Client: The target is a nucleotidyltransferase from the Terrabacteria group: MEEKQLRQILRALREELNTALGEECVENIILYGSRARGDARDDSDIDVLIVLRNNFKYGAMLKKTSRVVAKLSLENDVVISRAFATRQQYEQSKIPFLMNVRREGIAV

The starting nanobody, numbered sequentially along its chain, is: EVQLVESGGGLVQAGESLRLSCAASGSTSGIDIMGWYRQPPGKQREGVAAITDTGDLVYAESVKGRFAISKANAKNTVYLQMNSLRPEDTAVYYCKVYKGKSSYWGQGTQVTVSS

In silico complex, binder last:
Amino acid sequence: MEEKQLRQILRALREELNTALGEECVENIILYGSRARGDARDDSDIDVLIVLRNNFKYGAMLKKTSRVVAKLSLENDVVISRAFATRQQYEQSKIPFLMNVRREGIAV
Amino acid sequence: EVQLVESGGGLVQAGESLRLSCAASGSTSGIDIMGWYRQPPGKQREGVAAITDTGDLVYAESVKGRFAISKANAKNTVYLQMNSLRPEDTAVYYCKVYKGKSSYWGQGTQVTVSS
């Protein structure tokens, strides 16, 4: 997958998430994993952390985003894997996963 | 951890139908997307169909009107009804489920459509 295509998919993801969740709900989208590191295979997932402005219930956020994720995955022949955090969790959490995303992630 | 058991693949003639199933077991609470991908010979894997836990359906354009995805919530099982099969539908079909930030693949089932 070329970087131009990846950037187009990530831009579409942000736009559709803003529509599905409402404006100003998404603080940022952080690409992480092999595609952020530059060692992805063509069939690697697109791993994203969706950083939200406000507190959320994880299950509810999965439900609100599932159609967008499914649609973009199929339209682009990719697999998009998603995680969520508040801005505070992303910036301050010492959980290894979030520490790794801060270290290697690329803001979209 | 989620385990996926796929079934229903095989060899068929063009124009015939097959029904694929994928049963999810293990820690299945929280699965929110179930779907199918396929890898044709010598090509990259491509999306086929997906269903969300709220019942939204998504299809690849190449299969709209011929394939139907459905699920049995009580069984954590997703189905793919494939009608009017064409030689171009020949592929290994993979079940995929999403649970939180994790996703799980099945082992794949071969579908071969002869002319």

Consultant: Every structure and effect on binding here is a computational prediction, not a measurement.

Client: What does the first trial, p.Tyr59Phe in the binder's CDR2, do?

Consultant: It is predicted to leave binding about the same. With or without its hydroxyl, the ring only grazes target Leu74. The starting design remains the parent, the best so far, on which each trial builds.

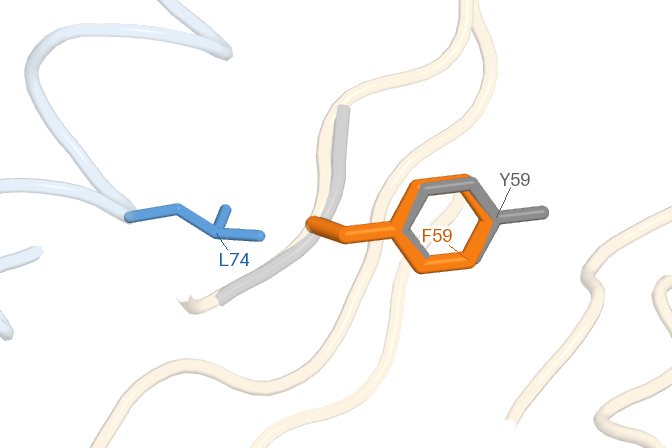
The p.Tyr59Phe substitution beside target Leu74, with the old side chain gray, the new one orange and target residues blue. Dashes in these pictures mark polar contacts in a single prediction; the description keeps to bonds found in a majority of the models.

Client: What about p.Asp32Gly, p.Ala50Thr and p.Val58Arg together?

Consultant: They are predicted to impair binding severely. In the parent, binder Asp32 forms a salt bridge with target Arg82, and binder Val58 rests against target Lys71 and Leu74. The variant cannot be placed reliably, but losing that bridge and bringing arginine to a positively charged stretch of helix are plausible causes.

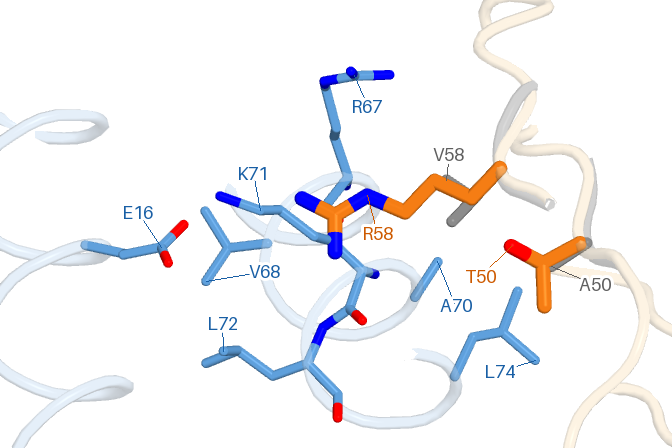
The p.Val58Arg and p.Ala50Thr substitutions, overlaid on the parent's pose, near target Arg67, Ala70, Lys71 and Leu74.

Client: And p.Lys96Tyr, in CDR3?

Consultant: This variant is predicted to bind much more tightly and becomes the parent. The lysine's salt bridge to target Asp45 and contact with Val79 disappear, and tyrosine finds no lasting partner. Elsewhere, binder Asp32 gains a hydrogen bond to target Ser66, and binder Tyr37 settles against target Asp77 and Val78. Removing the lysine may let the whole face seat better.

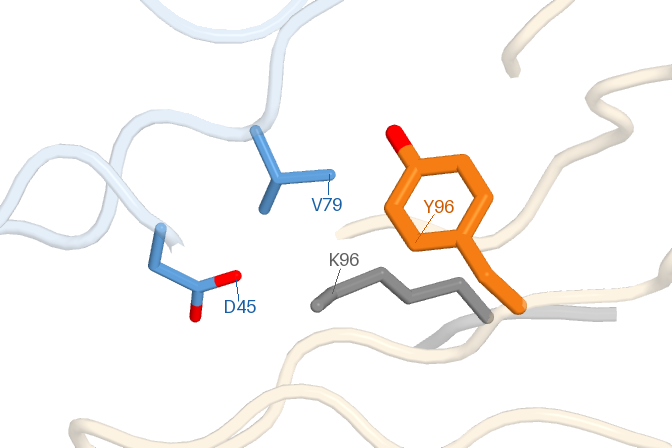
The p.Lys96Tyr substitution with target Asp45 and Val79.

Client: How do p.Asp53Glu, p.Leu57Thr and p.Lys101Arg fare?

Consultant: Together they are predicted to improve binding, and all are carried forward. The backbone of binder Thr57 gains a hydrogen bond to target Arg67. Binder Arg101 keeps the lysine's contacts with target Ala83 and Phe97, while its backbone and binder Tyr98 both gain hydrogen bonds to target Ser81. Binder residue 53 stays marginal. No single substitution can take the credit.

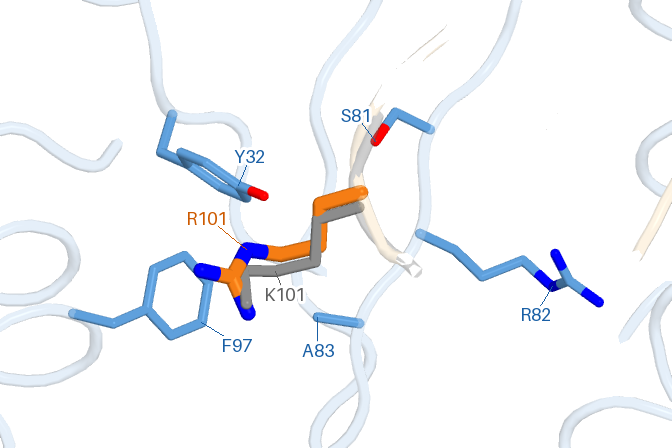
The p.Lys101Arg substitution with target Ser81, Ala83 and Phe97.

Client: What happens with p.Tyr98Trp and p.Ser102Ile?

Consultant: The pair is predicted to be very harmful. Binder Tyr98 hydrogen-bonds to Ser81 and the Arg82 backbone on a target strand, whereas tryptophan loses both bonds and only brushes nearby residues. Binder residue 102 has no stable contact in either form, so the bulkier ring is the likelier, though unproven, cause.

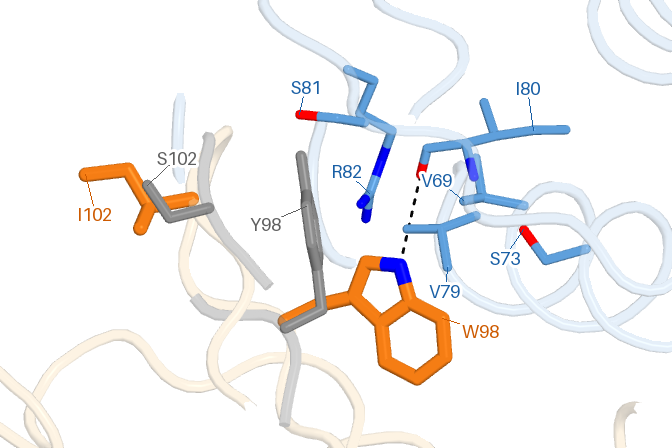
The p.Tyr98Trp and p.Ser102Ile substitutions with target Val79, Ile80, Ser81 and Arg82.

Client: And p.Tyr98Trp combined with p.Asp32Asn and p.Thr54Ser?

Consultant: That design is predicted to bind more weakly. Tryptophan now lies against target Ser73 and Val79 and bonds to the Ile80 backbone. However, the binder's neutral Asn32 gives up the salt bridge to target Arg82 and the hydrogen bond to Ser66, and its Ser54 loses touch with target Lys63. The cost may be shared.

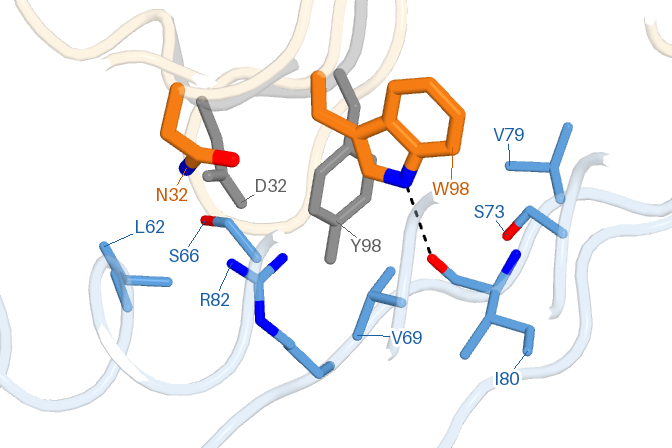
The p.Tyr98Trp and p.Asp32Asn substitutions with target Ser66, Ser73, Val79, Ile80 and Arg82.

Client: What does p.Asp56Glu do?

Consultant: It is predicted to be harmless, and the parent stays. Either acidic side chain lies against target Arg67, so extra length seems to add nothing.

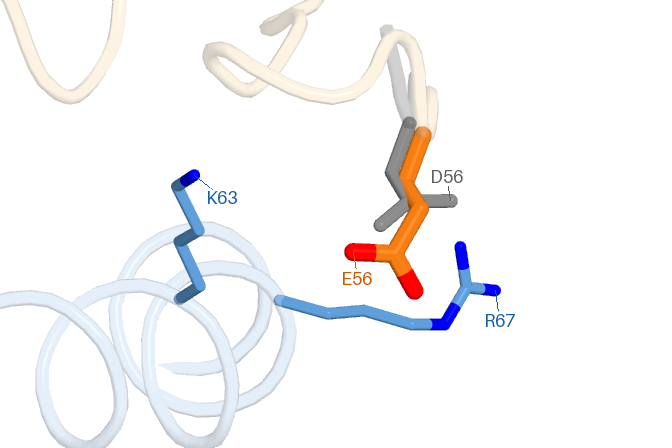
The p.Asp56Glu substitution with target Lys63 and Arg67.

Client: And p.Thr54Ser alone?

Consultant: Predicted binding hardly changes. Dropping the methyl group loses the contact with target Lys63, which therefore looks dispensable. This points to binder positions 32 and 98 as the trouble in the earlier combination.

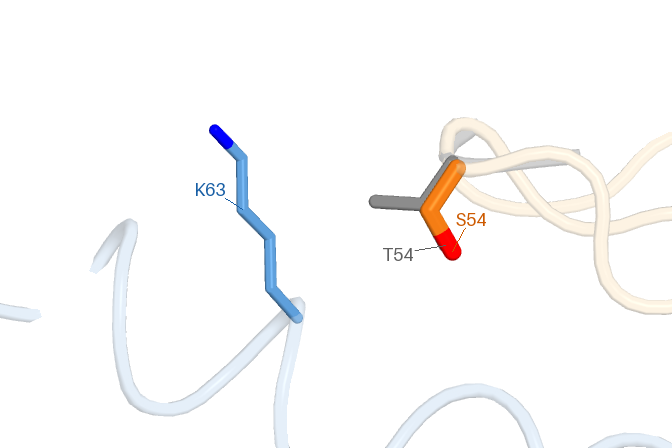
The p.Thr54Ser substitution with target Lys63.

Client: What about p.Thr57Glu?

Consultant: It is predicted to be neutral. The backbone hydrogen bond to target Arg67 disappears, suggesting that this bond contributes little to the parent's advantage.

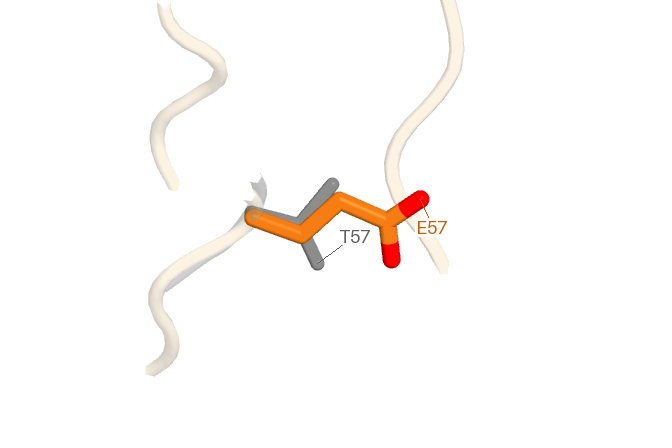
The p.Thr57Glu substitution, with no target residue near enough to draw.

Client: And p.Tyr59Thr?

Consultant: The variant is predicted to bind about as tightly as the parent. Threonine skims target Leu74 just as tyrosine does, so this peripheral position appears not to need a ring.

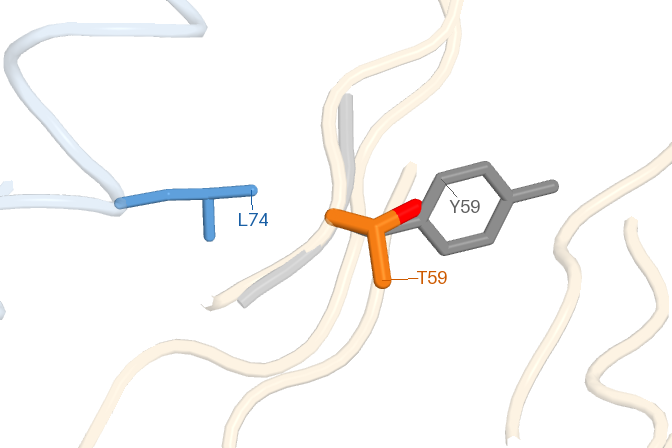
The p.Tyr59Thr substitution with target Leu74.

Client: How do p.Tyr96Ser and p.Tyr98Asn fare?

Consultant: They are predicted to be helpful, giving a new parent. Binder residue 96 still has no lasting contact, while Asn98 trades the tyrosine's bonds to target Ser81 and Arg82 for one to the target's Ile80 backbone. Binder Ile33 gains contact with target Ser66 and Val69, and binder Arg45 bonds to the target's Asp43 backbone, although binder Asp32 and Arg101 lose their hydrogen bonds to target Ser66 and Ser81, respectively. Smaller side chains may allow a closer fit, but their effects cannot be separated.

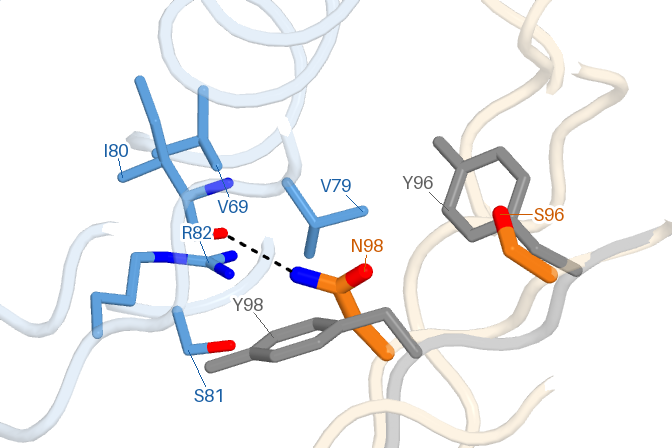
The p.Tyr98Asn and p.Tyr96Ser substitutions with target Val69, Val79, Ile80, Ser81 and Arg82.

Client: What comes of p.Thr52Trp, p.Thr54Gln and p.Asp56Ala?

Consultant: They are predicted to make little difference and are not kept. Binder Trp52 extends the threonine's contact with target Ser66 to Arg67 and Ala70. Meanwhile, binder Val58 parts from target Ala70 and Lys71, and neither Gln54 nor Ala56 engages the target, so gains and losses may cancel.

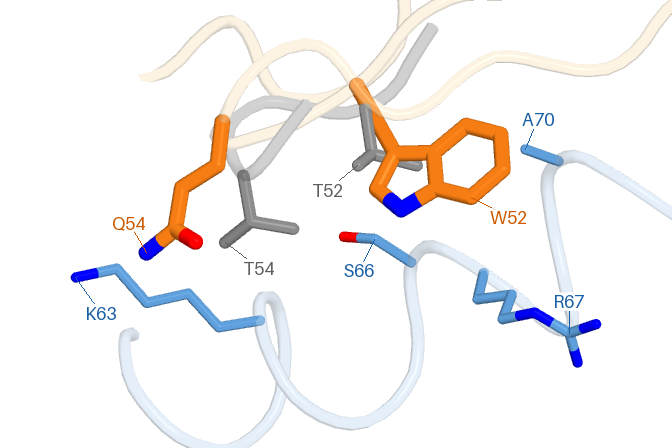
The p.Thr52Trp and p.Thr54Gln substitutions with target Lys63, Ser66, Arg67 and Ala70.

Client: And p.Thr52Val, p.Thr54Ser and p.Val58Ile?

Consultant: This set is predicted to be harmless, without displacing the parent. Binder Val52, similar in shape to threonine, still meets target Ser66, while binder Ser54 again loses target Lys63. Binder Ile58 keeps target Leu74 and exchanges Ala70 and Lys71 for Arg67. This helix face seems to tolerate conservative changes.

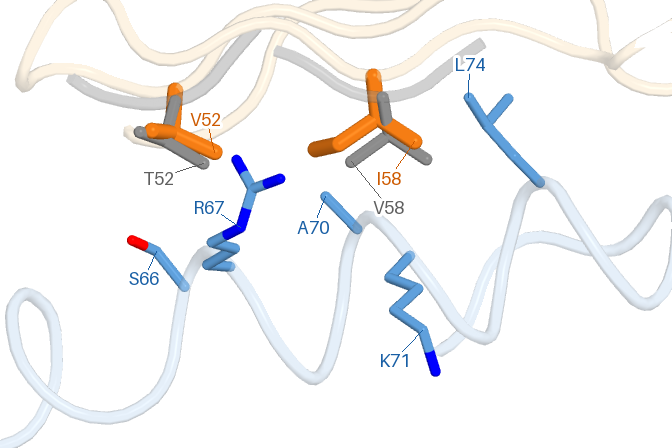
The p.Val58Ile and p.Thr52Val substitutions with target Ser66, Arg67, Ala70, Lys71 and Leu74.

Client: What does p.Arg101Pro do?

Consultant: Binding is predicted to stay level. Proline keeps the contact with target Ala83 but not Phe97, so neither a long reach nor a positive charge looks essential here.

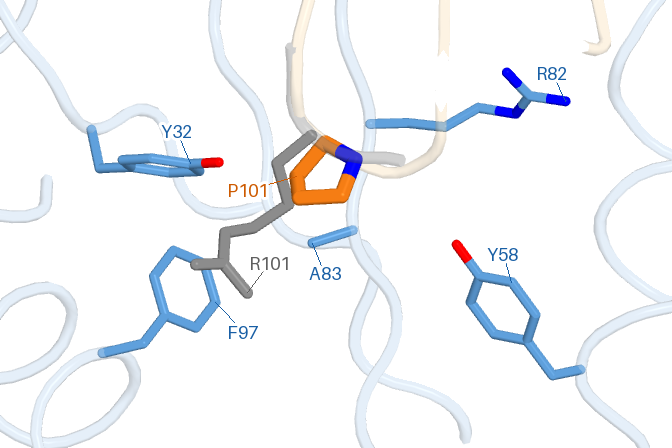
The p.Arg101Pro substitution with target Ala83 and Phe97.

Client: What about p.Ile33Gln with p.Gly100His?

Consultant: They are predicted to impair binding. Binder Ile33 nestles against Ser66, Val69 and Ala70 on the target helix, and polar glutamine retains only Ala70. Binder residue 100 stays at the fringe, so lost hydrophobic packing is the likelier explanation, though histidine may contribute.

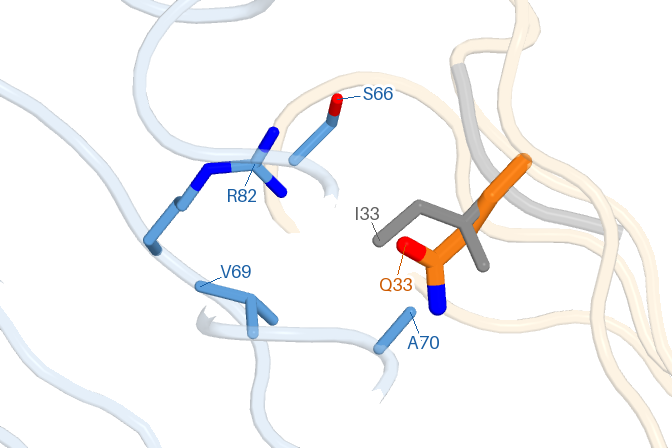
The p.Ile33Gln substitution with target Ser66, Val69, Ala70 and Arg82.

Client: And p.Ala50Leu, p.Asp56Glu and p.Gly100Ser?

Consultant: The predicted effect is neutral, so the parent stands. Binder Leu50 reaches target Ala70 as well as Leu74, binder Glu56 leans more fully on target Arg67, and binder Ser100 only grazes target Arg82. The added contact brings no evident benefit.

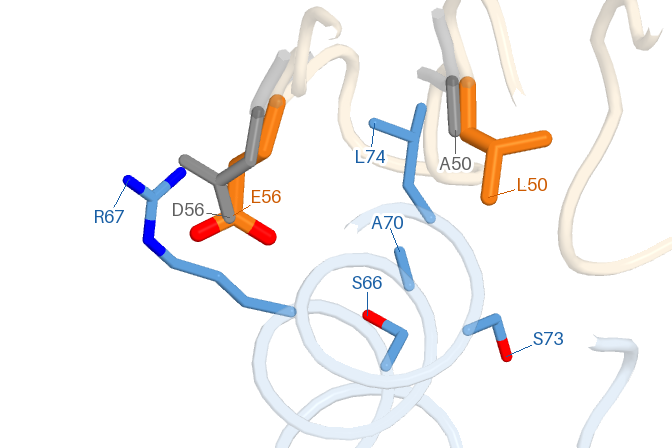
The p.Ala50Leu and p.Asp56Glu substitutions with target Arg67, Ala70 and Leu74.

Client: How do p.Thr52Tyr and p.Ser103Leu fare?

Consultant: The variant is predicted to bind far more weakly. In the parent, binder Thr52 touches target Ser66, and binder Ser103 donates a hydrogen bond to target Asp45, which leucine's side chain cannot do. Since bulky tryptophan is tolerated at 52 in another combination, suspicion leans toward the leucine, but there is no trustworthy model of this complex to settle it.

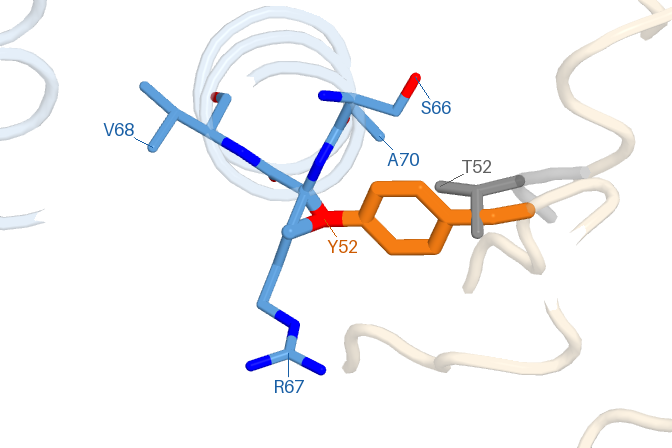
The p.Thr52Tyr substitution, overlaid on the parent's pose, near target Ser66, Arg67, Val68 and Ala70.

Client: Which design is best overall?

Consultant: The one carrying p.Asp53Glu, p.Leu57Thr, p.Lys96Ser, p.Tyr98Asn and p.Lys101Arg, which is predicted to bind much more tightly than the start: EVQLVESGGGLVQAGESLRLSCAASGSTSGIDIMGWYRQPPGKQREGVAAITETGDTVYAESVKGRFAISKANAKNTVYLQMNSLRPEDTAVYYCSVNKGRSSYWGQGTQVTVSS

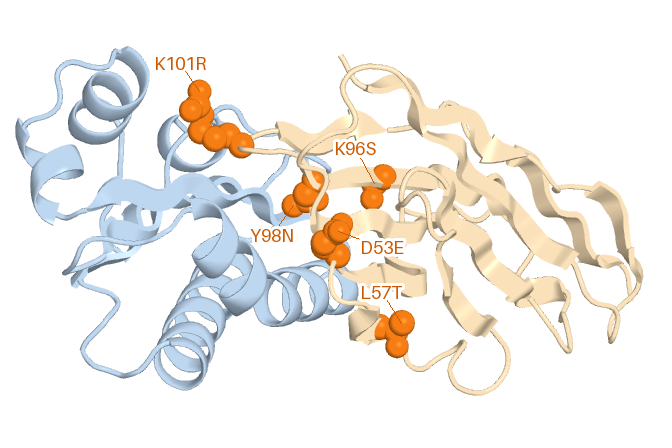
The final complex, with the target pale blue, the binder pale orange and side chains that differ from the start as orange spheres.

Client: What does this target want from a binder?

Consultant: Against the target helix from Ser66 to Leu74, the predictions favor hydrophobic binder residues: isoleucine at 33 and valine or isoleucine at 58. They also favor acidic binder Asp32 opposite target Arg82, and the hydroxyl of binder Ser103 opposite target Asp45. The binder's framework residues Tyr37, Gly47 and Trp105 hold target Asp77 to Val79, though no trial varies them.

In CDR3, the clearest predicted gain comes from replacing Lys96, and the small polar pair Ser96 and Asn98 does best beside the target strand. Binder positions 54, 56, 57, 59 and 101 look tolerant. The predictions argue against losing the charge at 32, and against glutamine at 33, arginine at 58, tryptophan at 98 and leucine at 103, although each of these warnings rests on combined substitutions.